The target was a dihydrodipicolinate synthetase-like protein from leotiomyceta.

Target sequence: MDNEAIYSYYTAVADASPAPVLIYNFPGAVAGIDMDSDFLIKLAQHPNIVGTKFTCGNTGKLTRVALATSAATAKSTDATYFAFGGFADFTAQTAASGGSGIIAGGANVFPKLCVKIWDLWAEGQYDKAIELQKILSKGDWELTKTAIPGTKSAIESYYGYGGYPRRPLKRLSAEQAKAVKDAITDAFEVEKSL

Starting binder sequence: MSLMVIIAASVEEDEEDGETIDVIDLYIVLDDDDDDDDEEEEEEEEEEAKKQAKPLKNKLEKKFKEEGMKVKIRVNFVGPGFFF

Co-folded model of the target and the binder:
Amino acid sequence: MDNEAIYSYYTAVADASPAPVLIYNFPGAVAGIDMDSDFLIKLAQHPNIVGTKFTCGNTGKLTRVALATSAATAKSTDATYFAFGGFADFTAQTAASGGSGIIAGGANVFPKLCVKIWDLWAEGQYDKAIELQKILSKGDWELTKTAIPGTKSAIESYYGYGGYPRRPLKRLSAEQAKAVKDAITDAFEVEKSL
Amino acid sequence: MSLMVIIAASVEEDEEDGETIDVIDLYIVLDDDDDDDDEEEEEEEEEEAKKQAKPLKNKLEKKFKEEGMKVKIRVNFVGPGFFF
Repeated sequence: MDNEAIYSYYTAVADASPAPVLIYNFPGAVAGIDMDSDFLIKLAQHPNIVGTKFTCGNTGKLTRVALATSAATAKSTDATYFAFGGFADFTAQTAASGGSGIIAGGANVFPKLCVKIWDLWAEGQYDKAIELQKILSKGDWELTKTAIPGTKSAIESYYGYGGYPRRPLKRLSAEQAKAVKDAITDAFEVEKSL
Repeated sequence: MSLMVIIAASVEEDEEDGETIDVIDLYIVLDDDDDDDDEEEEEEEEEEAKKQAKPLKNKLEKKFKEEGMKVKIRVNFVGPGFFF
């Protein structure tokens, strides 16, 4: 699949969709495709393509797209395009790149920590945001290693409930669930204190 | 009643002839205001969303067929917290 084909597919979806369209750039997925910033900027010209989720983790690419689109930032939300970091793992880095926020599974487990980091950055408290980001990045990696089942397991362990996904996913074993819970203890203790 | 459509592109092997086929995944993000976790109600909501998404999928498949493009459109339904 080349960029000419992707452009045709994505603009056709954007033309036909009654809802806003967000591009998911996740080359780490099975058979995933990595789009560069020049191509993402070209796609952004379509009025119904309103953003990109950068699950690729390339914050330099995110910076170039955010700059070219005048995307929403931590300090300025008057925008029509959104450049989202795709993992909680790089929340502060996304803010530093001029990104718009994060869309991340880890934000379901560490919502206060994600918001606190973002707000500290917006307030110019960069050192404080980075210290919290170090904690969040370690915790988020443990969730990322176990994908969506790990995130749901963490929610059950620390919040005492979890909605089932709309389609069944495999549950972690009791041993796997304990390992995730133990691995994220430090991050969750900070989350609880906020 | 979707909040947004998230799109991803990939390539698969066609099982019939072993050739590659382009795949476009549409992730329809559901607006789940329903606090009830009854599995029967979740199935009904997903089936209703499939009915609403079917015209979009059909329109896209028709367009790409007319343009001579070999592409598979795959529709996925996700809750607001699933796709992270």

All structures and binding effects here were computed, and experiments might show something different.

The first variant was Ile6Val/Ala8Leu/Gly81Asn. Ile6 and Ala8, in the binder's first strand, lay against the target's Tyr24, with Ile6 also reaching Leu22, while the backbone of Gly81 in the binder's tail hydrogen-bonded to the target's Asn108. The result was predicted to bind about as tightly as the starting design, which was retained. All three replacements kept those contacts, suggesting some tolerance for changes in size.

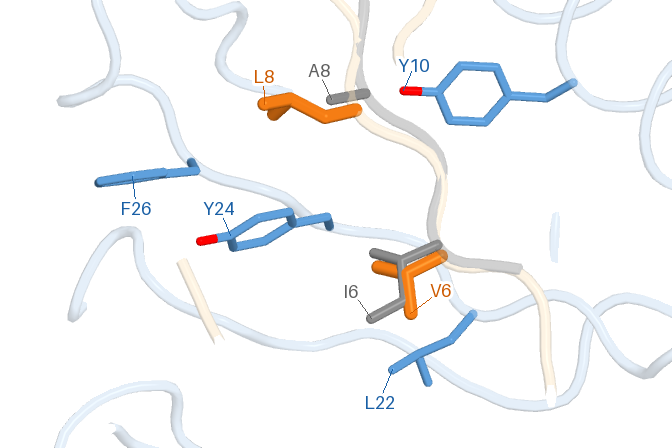
Ile6Val and Ala8Leu near the target's Tyr10, Leu22, Tyr24 and Phe26, with old side chains gray, new ones orange and target residues blue. Throughout, dashed lines are the polar contacts of just the one model drawn; the description keeps to bonds found in a majority of the models.

Glu45Tyr/Gln52Ile/Met69Leu changed two helix residues with no lasting target contact, plus the loop residue Met69, which rested on the target's Tyr9. It was a predicted improvement and became the best design so far. Tyr45 made no steady contact and Leu69 only grazed Tyr9, but Ile52 reached the target's Pro18. A hydrophobic side chain meeting the proline ring was a plausible source of the gain, though it was not tested alone.

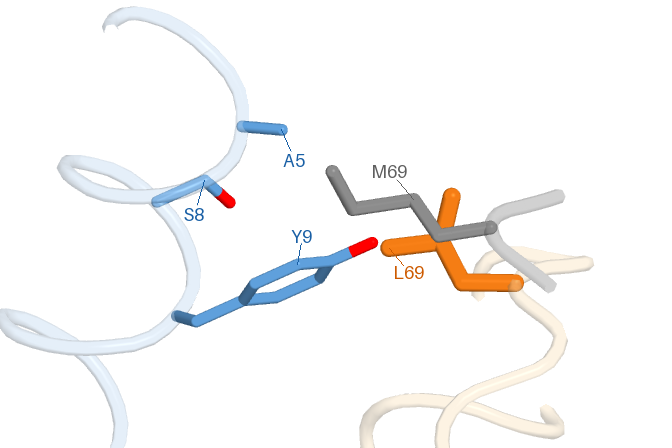
Met69Leu beside the target's Ala5, Ser8 and Tyr9.

In Val11Ile/Gly81Asn/Phe83Ile, the old Val11 touched the target's Met1, Gly81 brushed its Asn108, and Phe83 contacted its Ala107 and Asn108. After these mutations, the modelled binder held on about as tightly as the best design so far, and they were dropped. Ile11 kept its contact, Asn81 made a backbone hydrogen bond to Asn108, and Ile83 moved to the target's Ile148. The tail seemed to trade one set of contacts for another.

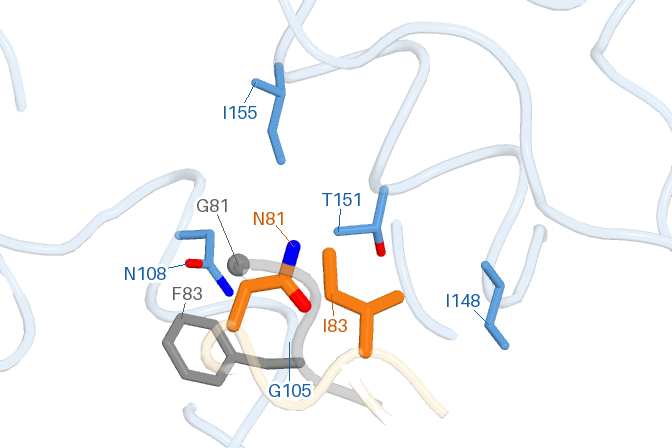
Phe83Ile and Gly81Asn near the target's Gly105, Asn108 and Ile148, with the old binder overlaid on the new pose.

Next came Ala9Arg/Phe83Met/Phe84Tyr. Ala9 touched the target's Met1 and Tyr10, Phe83 its Ala107 and Asn108, and the terminal Phe84 its Tyr24, with a backbone hydrogen bond to Lys53. Predicted affinity decreased, and the variant was discarded. Arg9 kept a backbone bond to Tyr10 but left Met1. Met83 moved onto Tyr24, while Tyr84 swung to the target's Ile148 and lost the Lys53 bond. The added hydroxyl may have suited the terminal site poorly, although the arginine could also have contributed.

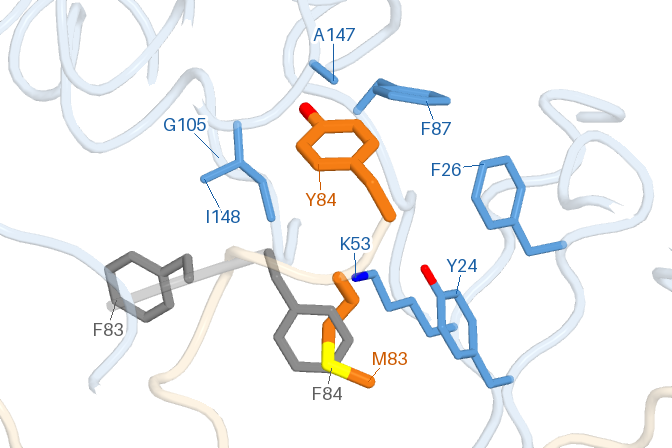
Phe84Tyr and Phe83Met near the target's Tyr24, Lys53 and Ile148, with the old binder overlaid on the new pose.

Glu42Ile/Leu56Ala/Phe84Asn replaced a salt bridge partner of the target's Arg166, a helix leucine against its Ala16 and Ser17, and the ring against its Tyr24. The combination weakened predicted binding and was not kept. Neither Ile42 nor Ala56 held a contact, and Asn84 shifted to the target's Ala104 and Gly105. The lost charge pair and lost hydrophobic bulk could each have mattered.

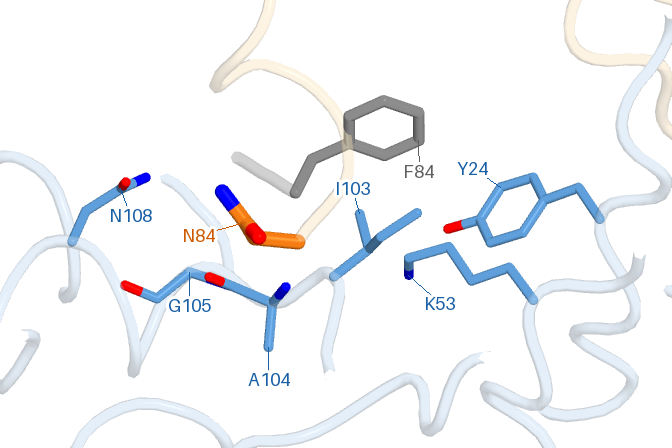
Phe84Asn among the target's Tyr24, Lys53, Ala104 and Gly105.

Ile6Ser/Glu46Gln/Leu60Lys altered the strand residue over the target's Leu22 and Tyr24, another salt bridge to its Arg166, and the helix residue against its Ala12 and Val13. These mutations severely impaired predicted binding and were rejected. The binder could no longer be placed reliably, so its new contacts were unknown. Putting a hydroxyl and a charge onto two greasy patches probably disrupted both.

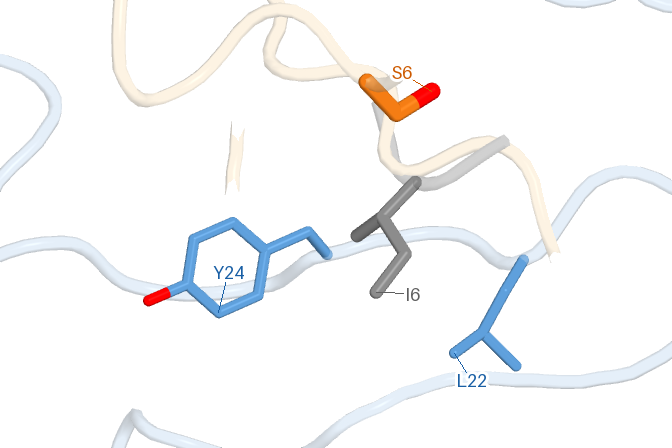
Ile6Ser with the target's Leu22 and Tyr24.

In Leu3Tyr/Ala9Glu/Asp22Gln, the old Leu3 touched the target's Ala19 and Ala9 its Met1 and Tyr10, while Asp22, in the second strand, hydrogen-bonded to its Tyr9. This binder was predicted to be far looser than the best design so far and was set aside. Tyr3 stayed on Ala19, but Gln22 lost the hydrogen bond, and Glu9 lay among the target's Ile6, Tyr9, Tyr10 and Ile33. As with arginine earlier, a long charged side chain may have been costly in such hydrophobic surroundings.

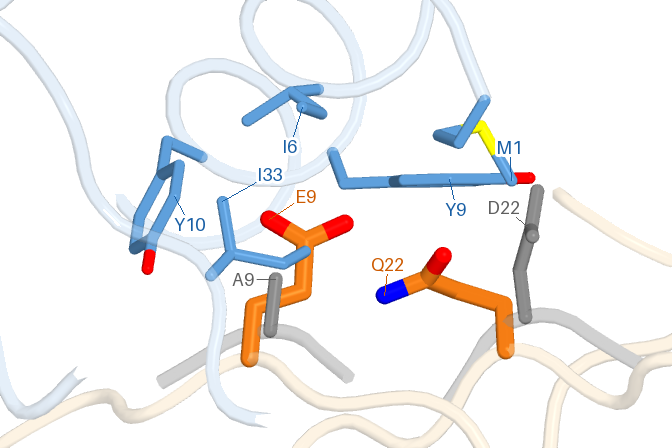
Ala9Glu and Asp22Gln near the target's Met1, Ile6, Tyr9, Tyr10 and Ile33.

Ile7Ala/Ala8Leu/Ile52Leu followed. Ile7 contacted the target's Tyr10, Val13 and Val21, and its backbone paired with the target's strand at Leu22 and Tyr24. Ala8 touched that Tyr24, and Ile52 the target's Pro18. The variant was a computed improvement and became the best design so far. Ala7 kept the backbone pairing and the Tyr10 contact, both leucines kept their predecessors' partners, and the binder's Ile24 now reached Val13. Since Ala8Leu had appeared in a neutral variant, the smaller residue 7 may have let the binder settle closer, but the contacts did not establish this.

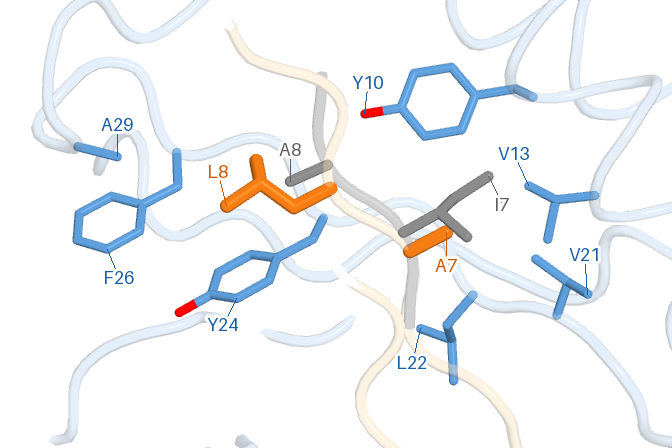
Ile7Ala and Ala8Leu near the target's Tyr10, Val13, Val21, Leu22 and Tyr24.

Ile6Val/Gly81Asn/Phe84Pro changed the contact with the target's Leu22 and Tyr24, the glycine skimming its Asn108, and Phe84, which now touched its Tyr24 and Lys53 and made backbone bonds to Lys53, Ala104 and Gly105. Afterwards the modelled binder held on more loosely, so the mutations were dropped. Val6 kept its partners and Asn81 bonded to Asn108, but Pro84 retained only the Gly105 bond. The other two mutations had been tolerated earlier, pointing to proline, which lacks both an aromatic ring and a backbone NH.

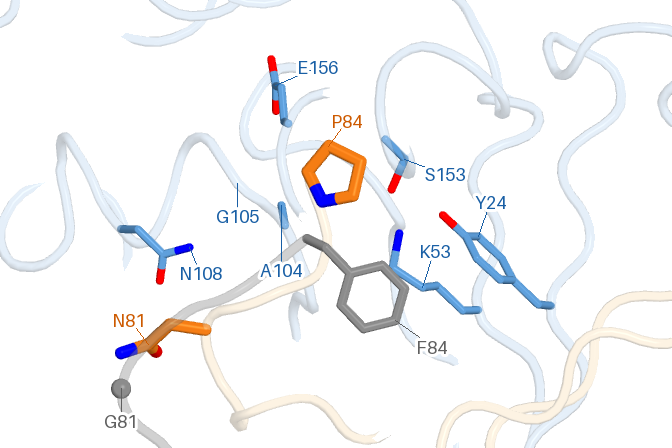
Phe84Pro and Gly81Asn near the target's Tyr24, Lys53, Ala104, Gly105 and Asn108.

In Ser10Tyr/Val11Met/Leu26Tyr, the old Ser10 lightly brushed the target's Met1, Val30 and Ile33, Val11 touched its Met1 and Ala31, and Leu26 its Val13. Predicted affinity fell sharply, and the variant was discarded. The binder's Tyr10 made only glancing contacts, Met11 lost Ala31, and Tyr26 added a hydrogen bond to the target's Ser17. The binder shifted, breaking the backbone bond between its Val5 and the target's Pro20. The larger side chains probably pushed the paired strands out of position.

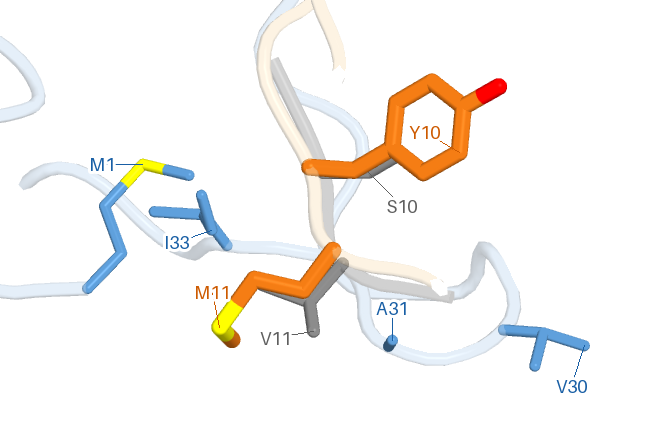
Val11Met and Ser10Tyr near the target's Met1, Val30, Ala31 and Ile33.

Ser10Tyr/Leu56His/Phe82Glu changed the same serine, the leucine against the target's Ala16 and Ser17, and the tail ring against its Asn108, Lys152 and Ile155. It greatly weakened predicted binding and was not kept. The new tyrosine again found little to grip. His56 hydrogen-bonded to the backbone of Ala16 and touched the target's Pro18, which the binder's Leu52 lost. Glu82 only grazed Asn108 and Lys152 and formed no salt bridge, suggesting that this site favored a hydrophobic surface over an opposite charge.

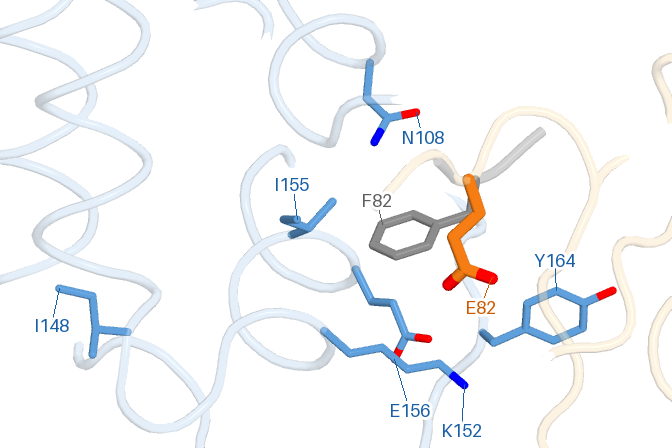
Phe82Glu near the target's Asn108, Lys152 and Ile155.

Leu8Ile/Tyr27Thr/Lys63Arg altered two strand residues on the target's Tyr24 and a helix residue on its Ala12. The mutations impaired predicted binding and were set aside. Ile8 stayed on Tyr24 and Arg63 added a salt bridge to the target's Asp15, but Thr27 made no lasting contact. Losing the aromatic contact with Tyr24 may have outweighed the new charge pair.

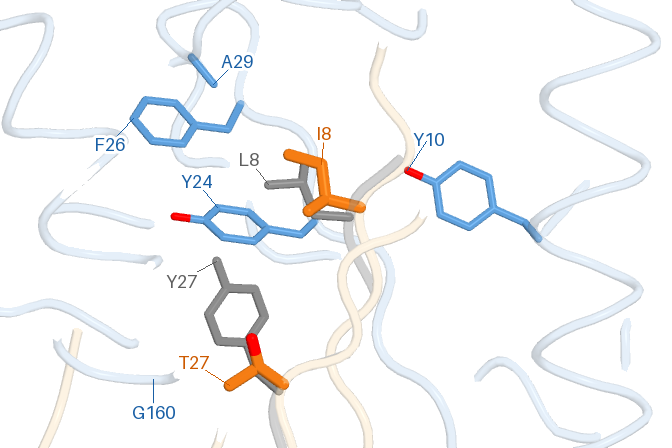
Leu8Ile and Tyr27Thr near the target's Tyr10, Tyr24 and Phe26.

In Met4His/Leu52Tyr/Leu60Val, the old Met4 touched the target's Leu22, Leu52 its Pro18, and Leu60 its Ala12, Val13 and Ala16. The result was a looser predicted binder and was rejected. His4 stayed on Leu22, but Tyr52 lost Pro18, Val60 hardly reached the target, and the binder's Leu56 and Lys59 lost Ala16. Valine was probably too short, and tyrosine too bulky, to keep the helix seated.

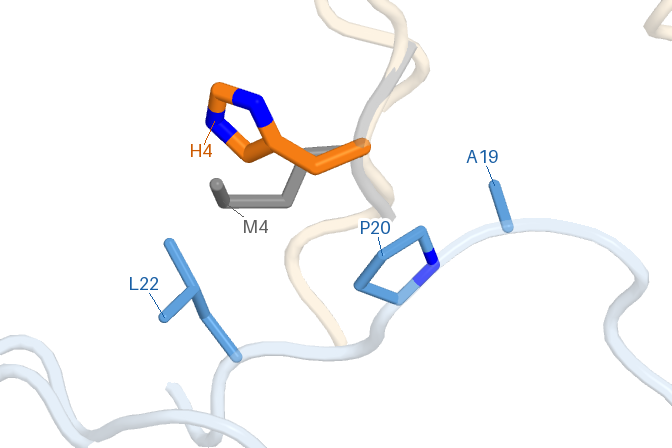
Met4His beside the target's Ala19, Pro20 and Leu22.

Leu3Phe/Leu8Lys/Phe64Tyr changed residues that skimmed the target's Ala19 and Pro20, lay on its Tyr24, and touched its Tyr9 and Ala12, respectively. It was likely a wash in predicted binding, and the best design so far stood. Phe3 remained peripheral, Lys8 stayed on Tyr24, and Tyr64 kept Tyr9. Lysine's hydrocarbon stem could presumably stand in for leucine while its charge remained in solvent.

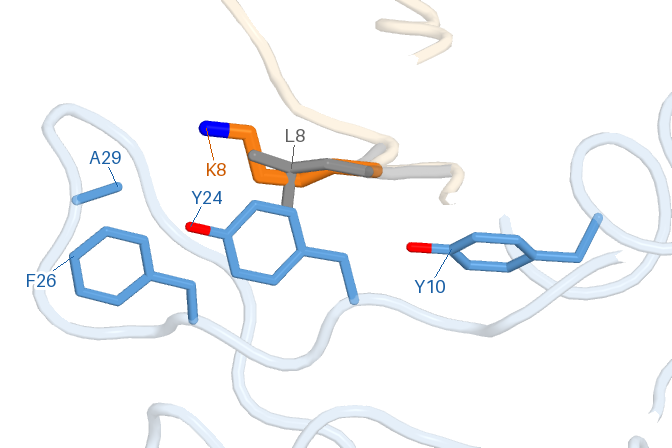
Leu8Lys near the target's Tyr10, Tyr24, Phe26 and Ala29.

Leu60Met/Phe64Leu/Phe83Ile replaced the helix residues covering the target's Tyr9, Ala12, Val13 and Ala16, and the tail residue on its Ala107 and Asn108. The modelled binder then held on more loosely, and the variant was dropped. The binder shifted, Met60 lost Ala16, Leu64 added the target's Ser8, and Ile83 moved to its Ile103. Because Phe83Ile had been tolerated before, the altered fit of the helix was the likelier cause.

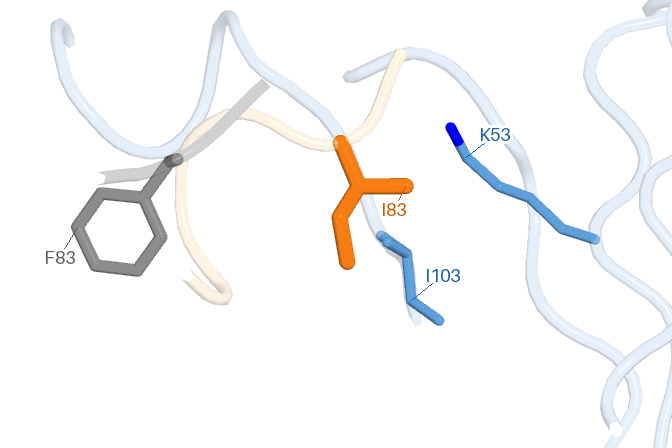
Phe83Ile near the target's Lys53 and Ile103, with the old binder overlaid on the new pose.

The best design overall combined Glu45Tyr/Gln52Ile/Met69Leu with Ile7Ala/Ala8Leu/Ile52Leu, leaving leucine at position 52. It was predicted to bind more tightly than the starting design, with a confidently modelled interface.

Final binder sequence: MSLMVIALASVEEDEEDGETIDVIDLYIVLDDDDDDDDEEEEEEYEEEAKKLAKPLKNKLEKKFKEEGLKVKIRVNFVGPGFFF

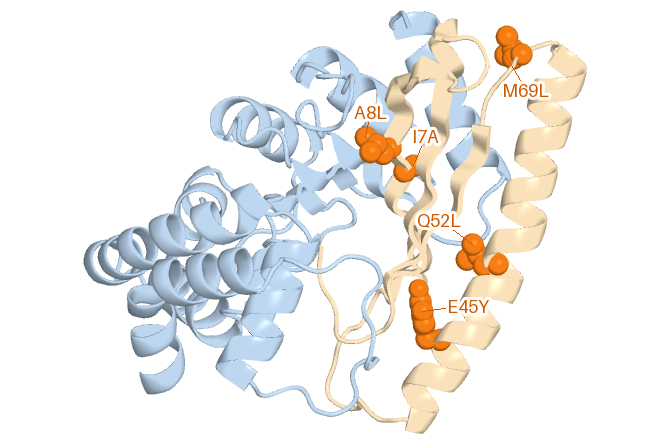
The final complex, with the target pale blue, the binder pale orange and side chains that differ from the start as orange spheres.

The predictions favored a binder whose first strand paired, through residues 5 and 7, with the backbone of the target's Pro20, Leu22 and Tyr24. Along that strand they favored an aliphatic residue at 6 and small ones at 7, 9 and 10, while position 8 was permissive. They also favored the binder's Tyr27 against the target's Tyr24, and its Asp22 bonded to the target's Tyr9.

On the binder's helix, the preferred residues were leucine or isoleucine at 52, leucines at 56 and 60, and an aromatic ring at 64, covering the target's surface from Tyr9 to Pro18. In the tail, the predictions favored Phe82 against the target's Lys152 and Ile155, and Phe84 against its Tyr24 and Lys53, with more freedom at 81 and 83. They disfavored polar replacements at the binder's 6, 56, 60 and 82, long charged residues at 9, tyrosine at 10 or 26, and every replacement tried for Phe84. New hydrogen bonds and salt bridges did not appear to compensate for lost hydrophobic fit. Since mutations always came in groups, each single-position preference remained an inference.